Designing a minibinder against a GCN5 N-acetyltransferase

The target is N-acetyltransferase GCN5 from Pontibacillus halophilus.

Target sequence: MRSAHPKDGKDVLNFTKTMLQEADYLITKPTEYLVPLRREKRMIKQFMYARGRLFLLLFHETRLVGMLDLMNSSRKRLSHVADIGMSIDSAYQNLGLGRLLLQHARAWAEAHPTIEKLALEVFKQNEQAIHLYTSLGFVQEGEKKQAVKLEDGTYDSLIQMGRSVLKGGRLDE

Starting binder sequence: DEDEEDEEFEEEFFREFQELFEELRELLQKLVKKKGIPPGHFTLYVIDYDGFRMFEPFKLSDSDVS

Predicted structure:
């Protein structure tokens, strides 16, 4: 049981930085999320509304077992696209957690005033994740060959996948 | 201060993540029983425009499987 929750702007900022530094597969560096300490409520509103950001974090005791990060581009012409990152602890994979996180992130995006498309990148070797994303309506849009150098010195591709966001509807089947 | 559109978005957002919390709880309870996932406290954090929300930890234990 956690005894304390960050409730002010300073605690929220520090916790967010710690979580971003500890999460695997981060596309965005933690320094890109650094904002001068300000009033917590106004900073958070600007953070989410201007950037369209969502984090979902599932812990078992103190261990992070599931994470989803959704963030739209800071460039205005690209801000209708939100990029998703997701990581599930290996002991919890293929048990439905990823699907639940993605379905609810999609619904969040469907209610968002400006997001119109979801995009993600996935290792080509991660066939299970590609299958999951395909089952949720994502389609391959491209491949970045040799985009990842693995620990053993071999390479993998990043598959670029996307899907449209359905506005005004929550037709979840 | 807030337009009616902002208030409606906040209500839908809160309802959506309350649903996620309940679905996660149900899934994890099943997984503890079926797949040998360790019991203990599971905590969901949601970080969004309202800042930082934590849904109450739910405990899954062997005594809850009877």

Every structure and binding outcome here is a computed prediction, and nothing was measured.

What does D48T, in the binder's first strand, do to the starting design? It ranks better. The aspartate rested against target M48, while the threonine only grazes target M48, R53, L54 and W108. These light contacts do not explain the gain, though removing a charge beside a largely nonpolar patch may help. This variant becomes the working design.

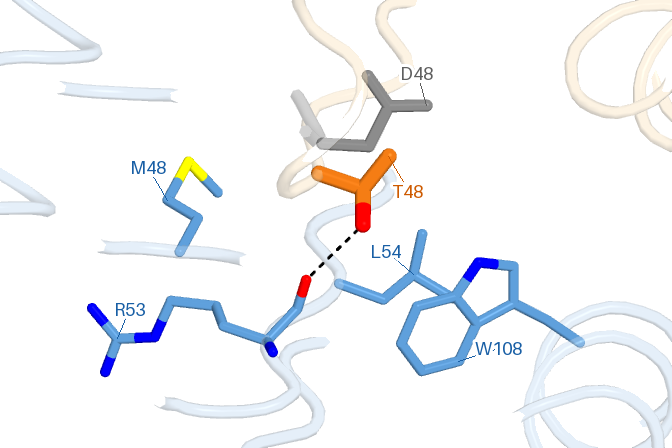
Binder edit D48T near target M48, R53, L54 and W108, with the old side chain gray, the new one orange and target residues blue. Here and below, any dashes link polar atoms that lie close in one sampled model; some don't hold up in repeat predictions, and the text doesn't count them.

How does F42Y/Y49S, in the first strand and the loop after it, compare? Predicted affinity rises. Binder Y42 keeps the phenylalanine's contacts with target H60 and Y92, reaches L58 and adds a hydrogen bond to Y92. Binder position 49 trades packing against target M48 and Y49 for a backbone hydrogen bond with target R53. The pose shifts, and binder E10 meets target H5. Either new bond could help, so neither edit gets sole credit. Both join the working design.

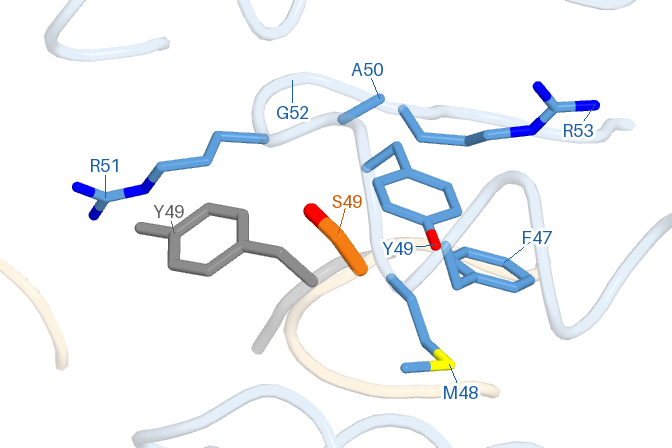
Binder edit Y49S beside target residues F47 through R53.

What comes of L28F/I47V, in the binder's helix and first strand? The design is predicted to bind far worse and is set aside. Binder L28 lay against target L58, and binder I47 both paired with the backbone of target F55 and touched its ring. The variant yields no reliable bound structure, so there are no new contacts to show whether the bulkier phenylalanine, the shorter valine or both are responsible.

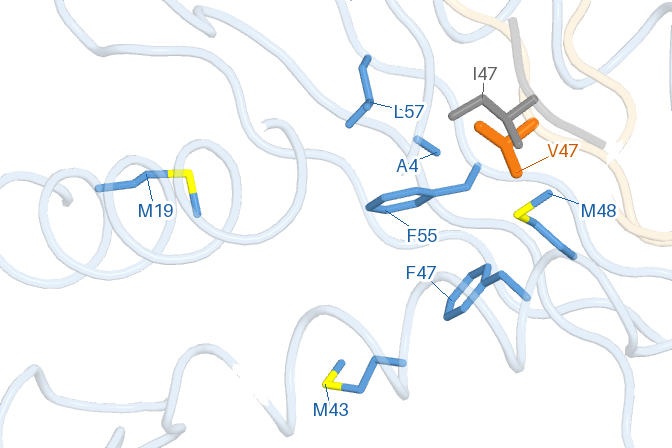
Binder edit I47V with nearby target residues, including M48, F55 and L57.

What happens with L20Q, in the binder's helix? A much weaker binder is expected. The leucine sat among target L56, L100, L101 and H104. The glutamine merely brushes H104, A107 and W108, and the binder moves to a different pose. A polar amide probably suits this cluster of leucines poorly. The working design keeps L20.

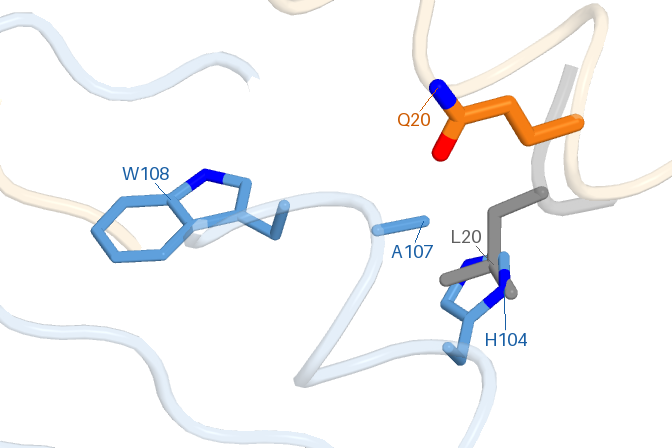
Binder edit L20Q near target H104, A107 and W108, with the old binder laid onto the new pose.

Does Y45I/D50M, in the first strand and following loop, make a difference? The ranking is essentially unchanged. Binder I45 retains the tyrosine's backbone pairing with target L57 and its packing on L57 and F59, and also reaches T16. Binder M50 lies against target K45 and Y49, where the aspartate only skimmed H5. The contact between binder E10 and target H5 disappears. The added contacts bring no net gain, and neither edit is kept.

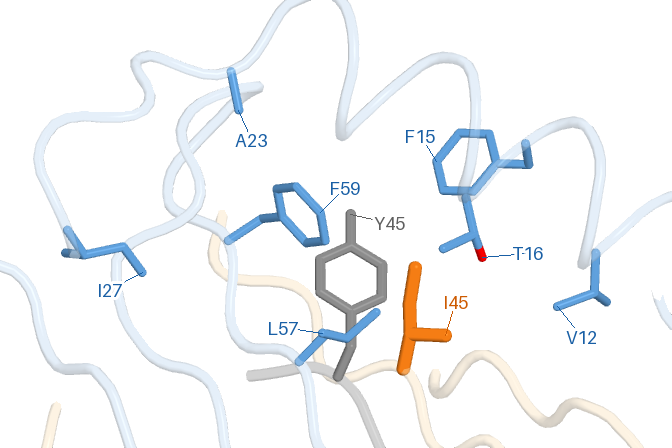
Binder edit Y45I with target residues including T16, L57 and F59.

Where does H41K/I47L, both in the first strand, leave the design? It is predicted to bind about as well as before. Binder K41 makes the same backbone hydrogen bonds to target E61 as the histidine, and binder L47 pairs with and touches target F55 as the isoleucine did. Strand pairing uses main-chain atoms, which may explain why both swaps pass quietly. The working design stays as it is.

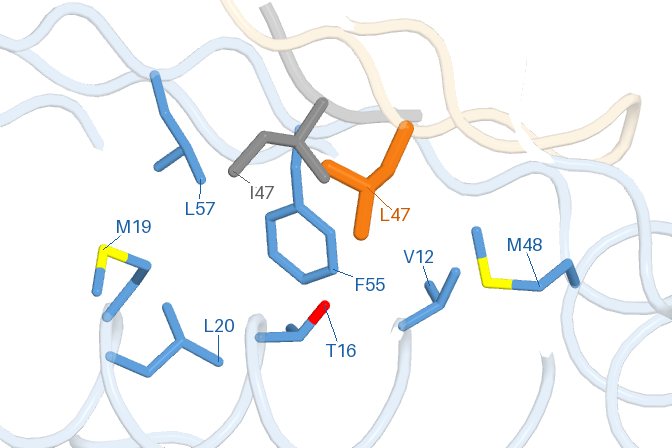
Binder edit I47L with target residues including M48, F55 and L57.

What about L24V/I47F, in the helix and first strand? Predicted affinity holds roughly steady. The shorter binder V24 still touches target L58 but loses L100. The larger binder F47 keeps the pairing with target F55 and spreads onto T16 and L57, and the pose shifts. A loss and a gain may cancel, or both may be minor. Neither edit is carried forward.

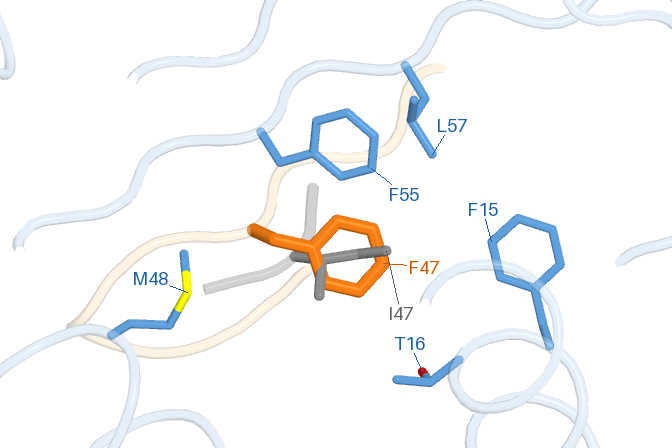
Binder edit I47F near target T16, F55 and L57, with the old binder laid onto the new pose.

What does H41K do alone? It ranks level with the working design and is not adopted. The backbone hydrogen bonds to target E61 persist. Lysine could in principle form a salt bridge with that glutamate, but none appears, so this binder position seems to contribute mainly through its backbone.

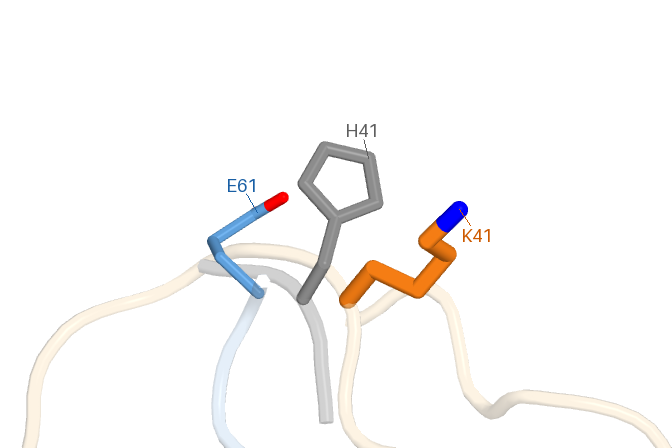
Binder edit H41K beside target E61, with the old binder laid onto the new pose.

How do the neighboring strand edits V46T/I47V fare? Predicted affinity falls, and both are dropped. Binder V46 packed against target L56, whereas the similarly shaped but polar threonine instead forms a hydrogen bond to the backbone of target F55. Binder V47 touches target M48 and F55 but loses the backbone pairing with F55, and binder F17 loses target L54. Disturbed pairing and lost nonpolar contact are plausible causes. I47V has now appeared in two losing pairs, but never alone, so its share is uncertain.

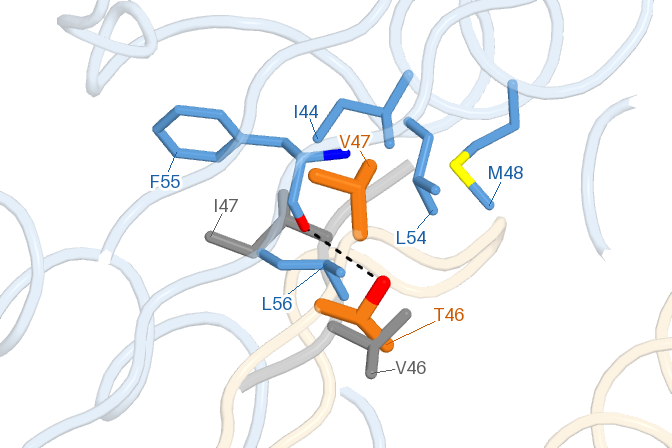
Binder edits V46T and I47V near target L54, F55 and L56, with the old binder laid onto the new pose.

What follows from L31F, toward the end of the binder's helix? The design is expected to be about as strong a binder as before. Phenylalanine rests on target L95, as leucine did. Binder L27 and K35 gain contacts around L95, while binder L28 loses target L58. This spot seems to accept either nonpolar side chain, and the working design keeps its leucine.

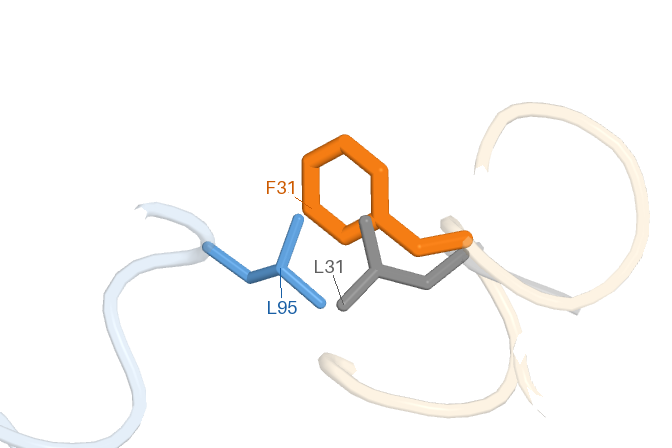
Binder edit L31F beside target L95.

How does E10H/Y45F, in the helix and first strand, rank? It comes out about even, so neither edit is kept. Binder E10 touched target S3 and hydrogen-bonded to H5, while the histidine finds no lasting partner. Binder F45 preserves the contacts with target L57 and F59 and adds F15, which binder M54 also reaches. The tyrosine hydroxyl looks dispensable, as does the link to target H5, which has also vanished in other level steps.

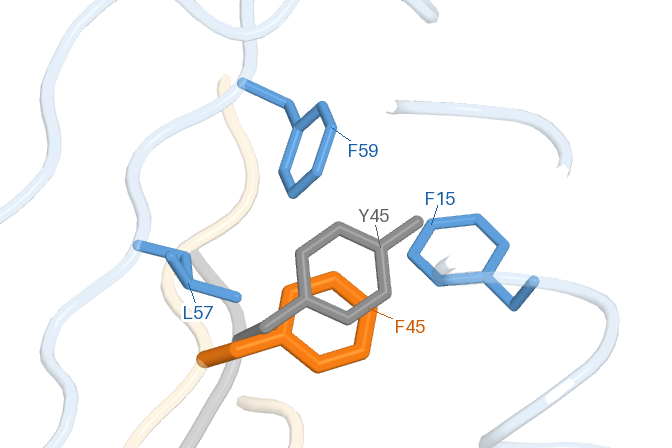
Binder edit Y45F near target F15, L57 and F59, with the old binder laid onto the new pose.

What is the effect of E16K, a charge reversal in the binder's helix? Predicted binding hardly changes. The glutamate hydrogen-bonded to target H104 and lay against H104 and A107, while the lysine only grazes these two and A111. Binder S49 gains a contact with target R51. The lost hydrogen bonds apparently count for little, perhaps because water competes for them. The working design retains E16.

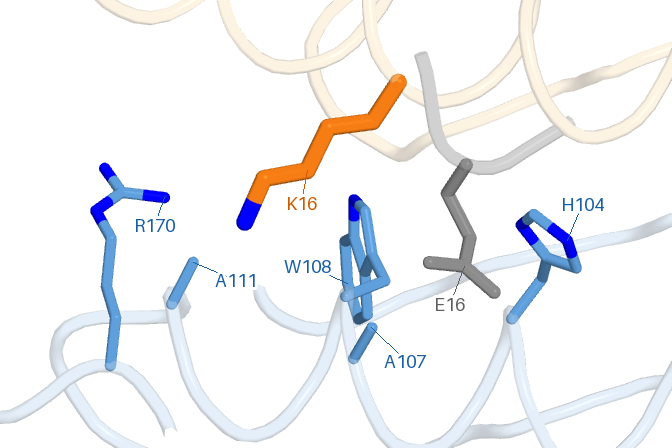
Binder edit E16K with target residues including H104, A107 and A111.

And E16K/L44R, which adds an edit in the first strand? This pair also ranks about the same and is not kept. Binder K16 rests on target A107, without the glutamate's bonds to H104. Binder R44, like the leucine before it, makes only glancing contact with target L57 and L58, which may be why a charge is tolerated there. Binder L20 loses target L56 and gains Q103, while binder F21 reaches H104.

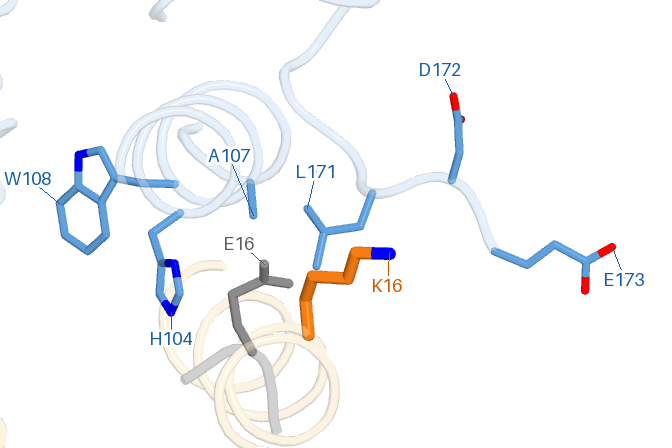
Binder edit E16K with target residues including H104, A107 and W108.

Does P38T, in the loop between the binder's helix and first strand, change anything? Predicted affinity stays much the same. Threonine lies against target H60 just as proline did, so the rigid ring does not seem necessary for this contact. The working design is unchanged.

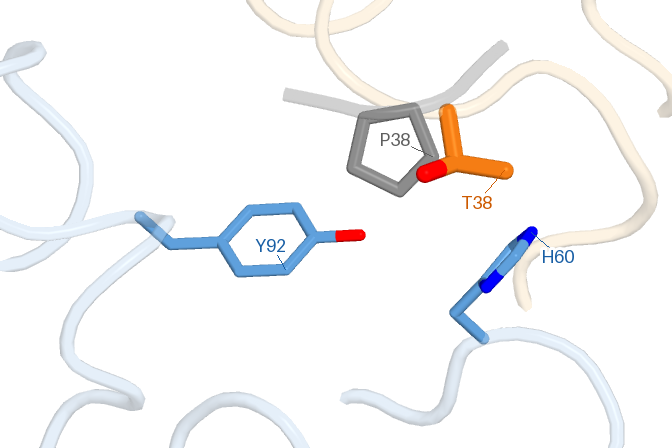
Binder edit P38T near target H60 and Y92.

What does L24E do in the binder's helix? The design ranks far worse and is discarded. The leucine touched target L58 and L100. The glutamate leaves L58 and lies against L100, Q103 and H104, while the pose shifts and binder F17 loses target L54. Since valine was tolerated here in a paired edit, the likely problem is placing a charge against nonpolar surface.

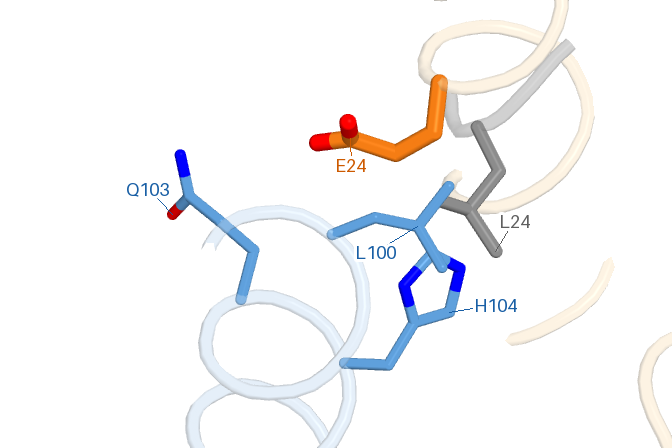
Binder edit L24E near target L100, Q103 and H104, with the old binder laid onto the new pose.

How does Y45I/K59E, with an edit in each binder strand, turn out? It is predicted to bind better and becomes the working design. Binder I45 keeps the contacts with target L57 and F59 and adds F15. Binder position 59 has no persistent target contact as either lysine or glutamate. The pose shifts, binder S49 engages target R53 more closely, and binder F55 reaches target F15. Y45I brought no gain alongside D50M, so K59E may act indirectly, or the combination may matter. The contacts do not settle which.

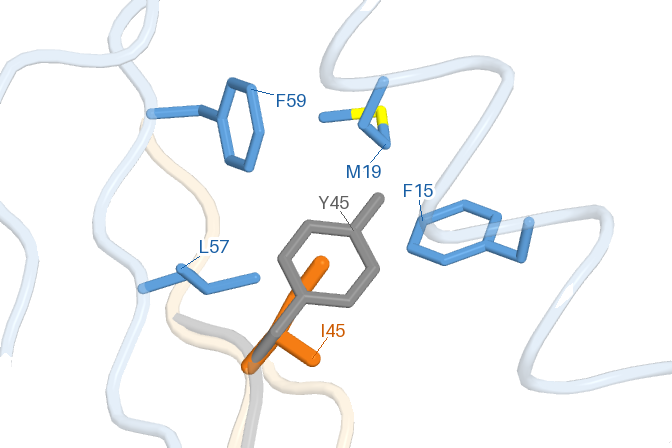
Binder edit Y45I near target F15, M19, L57 and F59, with the old binder laid onto the new pose.

What results from L20I/H41K, in the helix and first strand? A weaker binder is expected, and the edits are not kept. Binder I20 touches target L56 and H104 but loses the leucine's contact with L100. The pose shifts, and binder E16 loses a hydrogen bond to H104. Binder K41 preserves the backbone bonds to target E61. Because H41K alone was neutral earlier, L20I is the likelier cause. Isoleucine branches closer to the backbone and may fit this site less well.

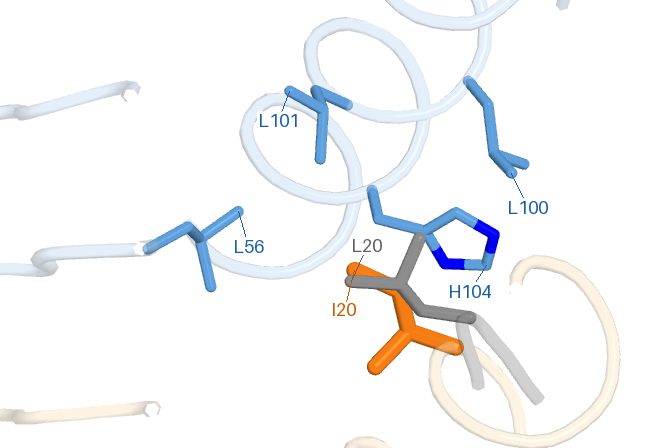
Binder edit L20I among target L56, L100, L101 and H104.

The best design overall carries F42Y/Y45I/D48T/Y49S/K59E. It ranks far better than the start, and its interface is predicted with confidence.

Final binder sequence: DEDEEDEEFEEEFFREFQELFEELRELLQKLVKKKGIPPGHYTLIVITSDGFRMFEPFELSDSDVS

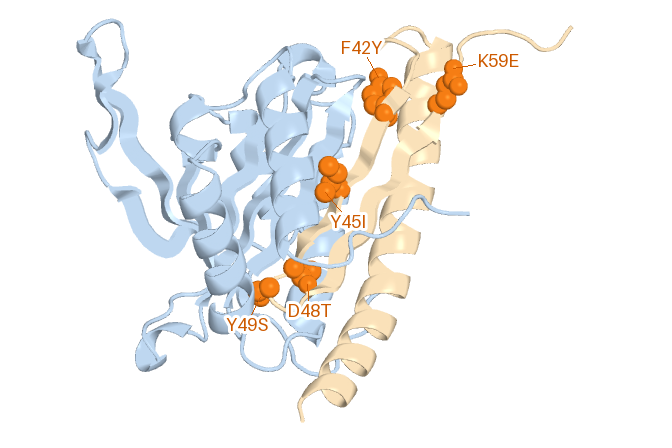
The final complex, with the target pale blue, the binder pale orange and side chains that differ from the start as orange spheres.

For this target, the predictions favor a nonpolar helix face beside a paired strand. On the helix, binder L20 and L24 cover target L56, L58 and L100. Leucine is the favored choice at 20, and 24 appears to need a nonpolar side chain. Binder F13 and F17, never edited, cover target W108, while L28 meets target L58 and either leucine or phenylalanine at 31 meets L95.

Along the strand, the predictions favor intact backbone pairing from binder 41, 43, 45, 47 and 49 to target E61, F59, L57, F55 and R53. Binder position 45 accepts isoleucine or an aromatic ring, 47 accepts isoleucine, leucine or phenylalanine, and valine at 46 covers target L56. Uncharged threonine is favored over aspartate at 48. Binder Y42, S49 and E59 belong to the best design, though each arrived with a partner edit. Binder positions 10, 16, 38, 41 and 44 tolerate the changes tried.

The predictions argue most strongly against polar or charged side chains at binder 20 and 24. They also disfavor L28F/I47V, V46T/I47V and probably isoleucine at 20.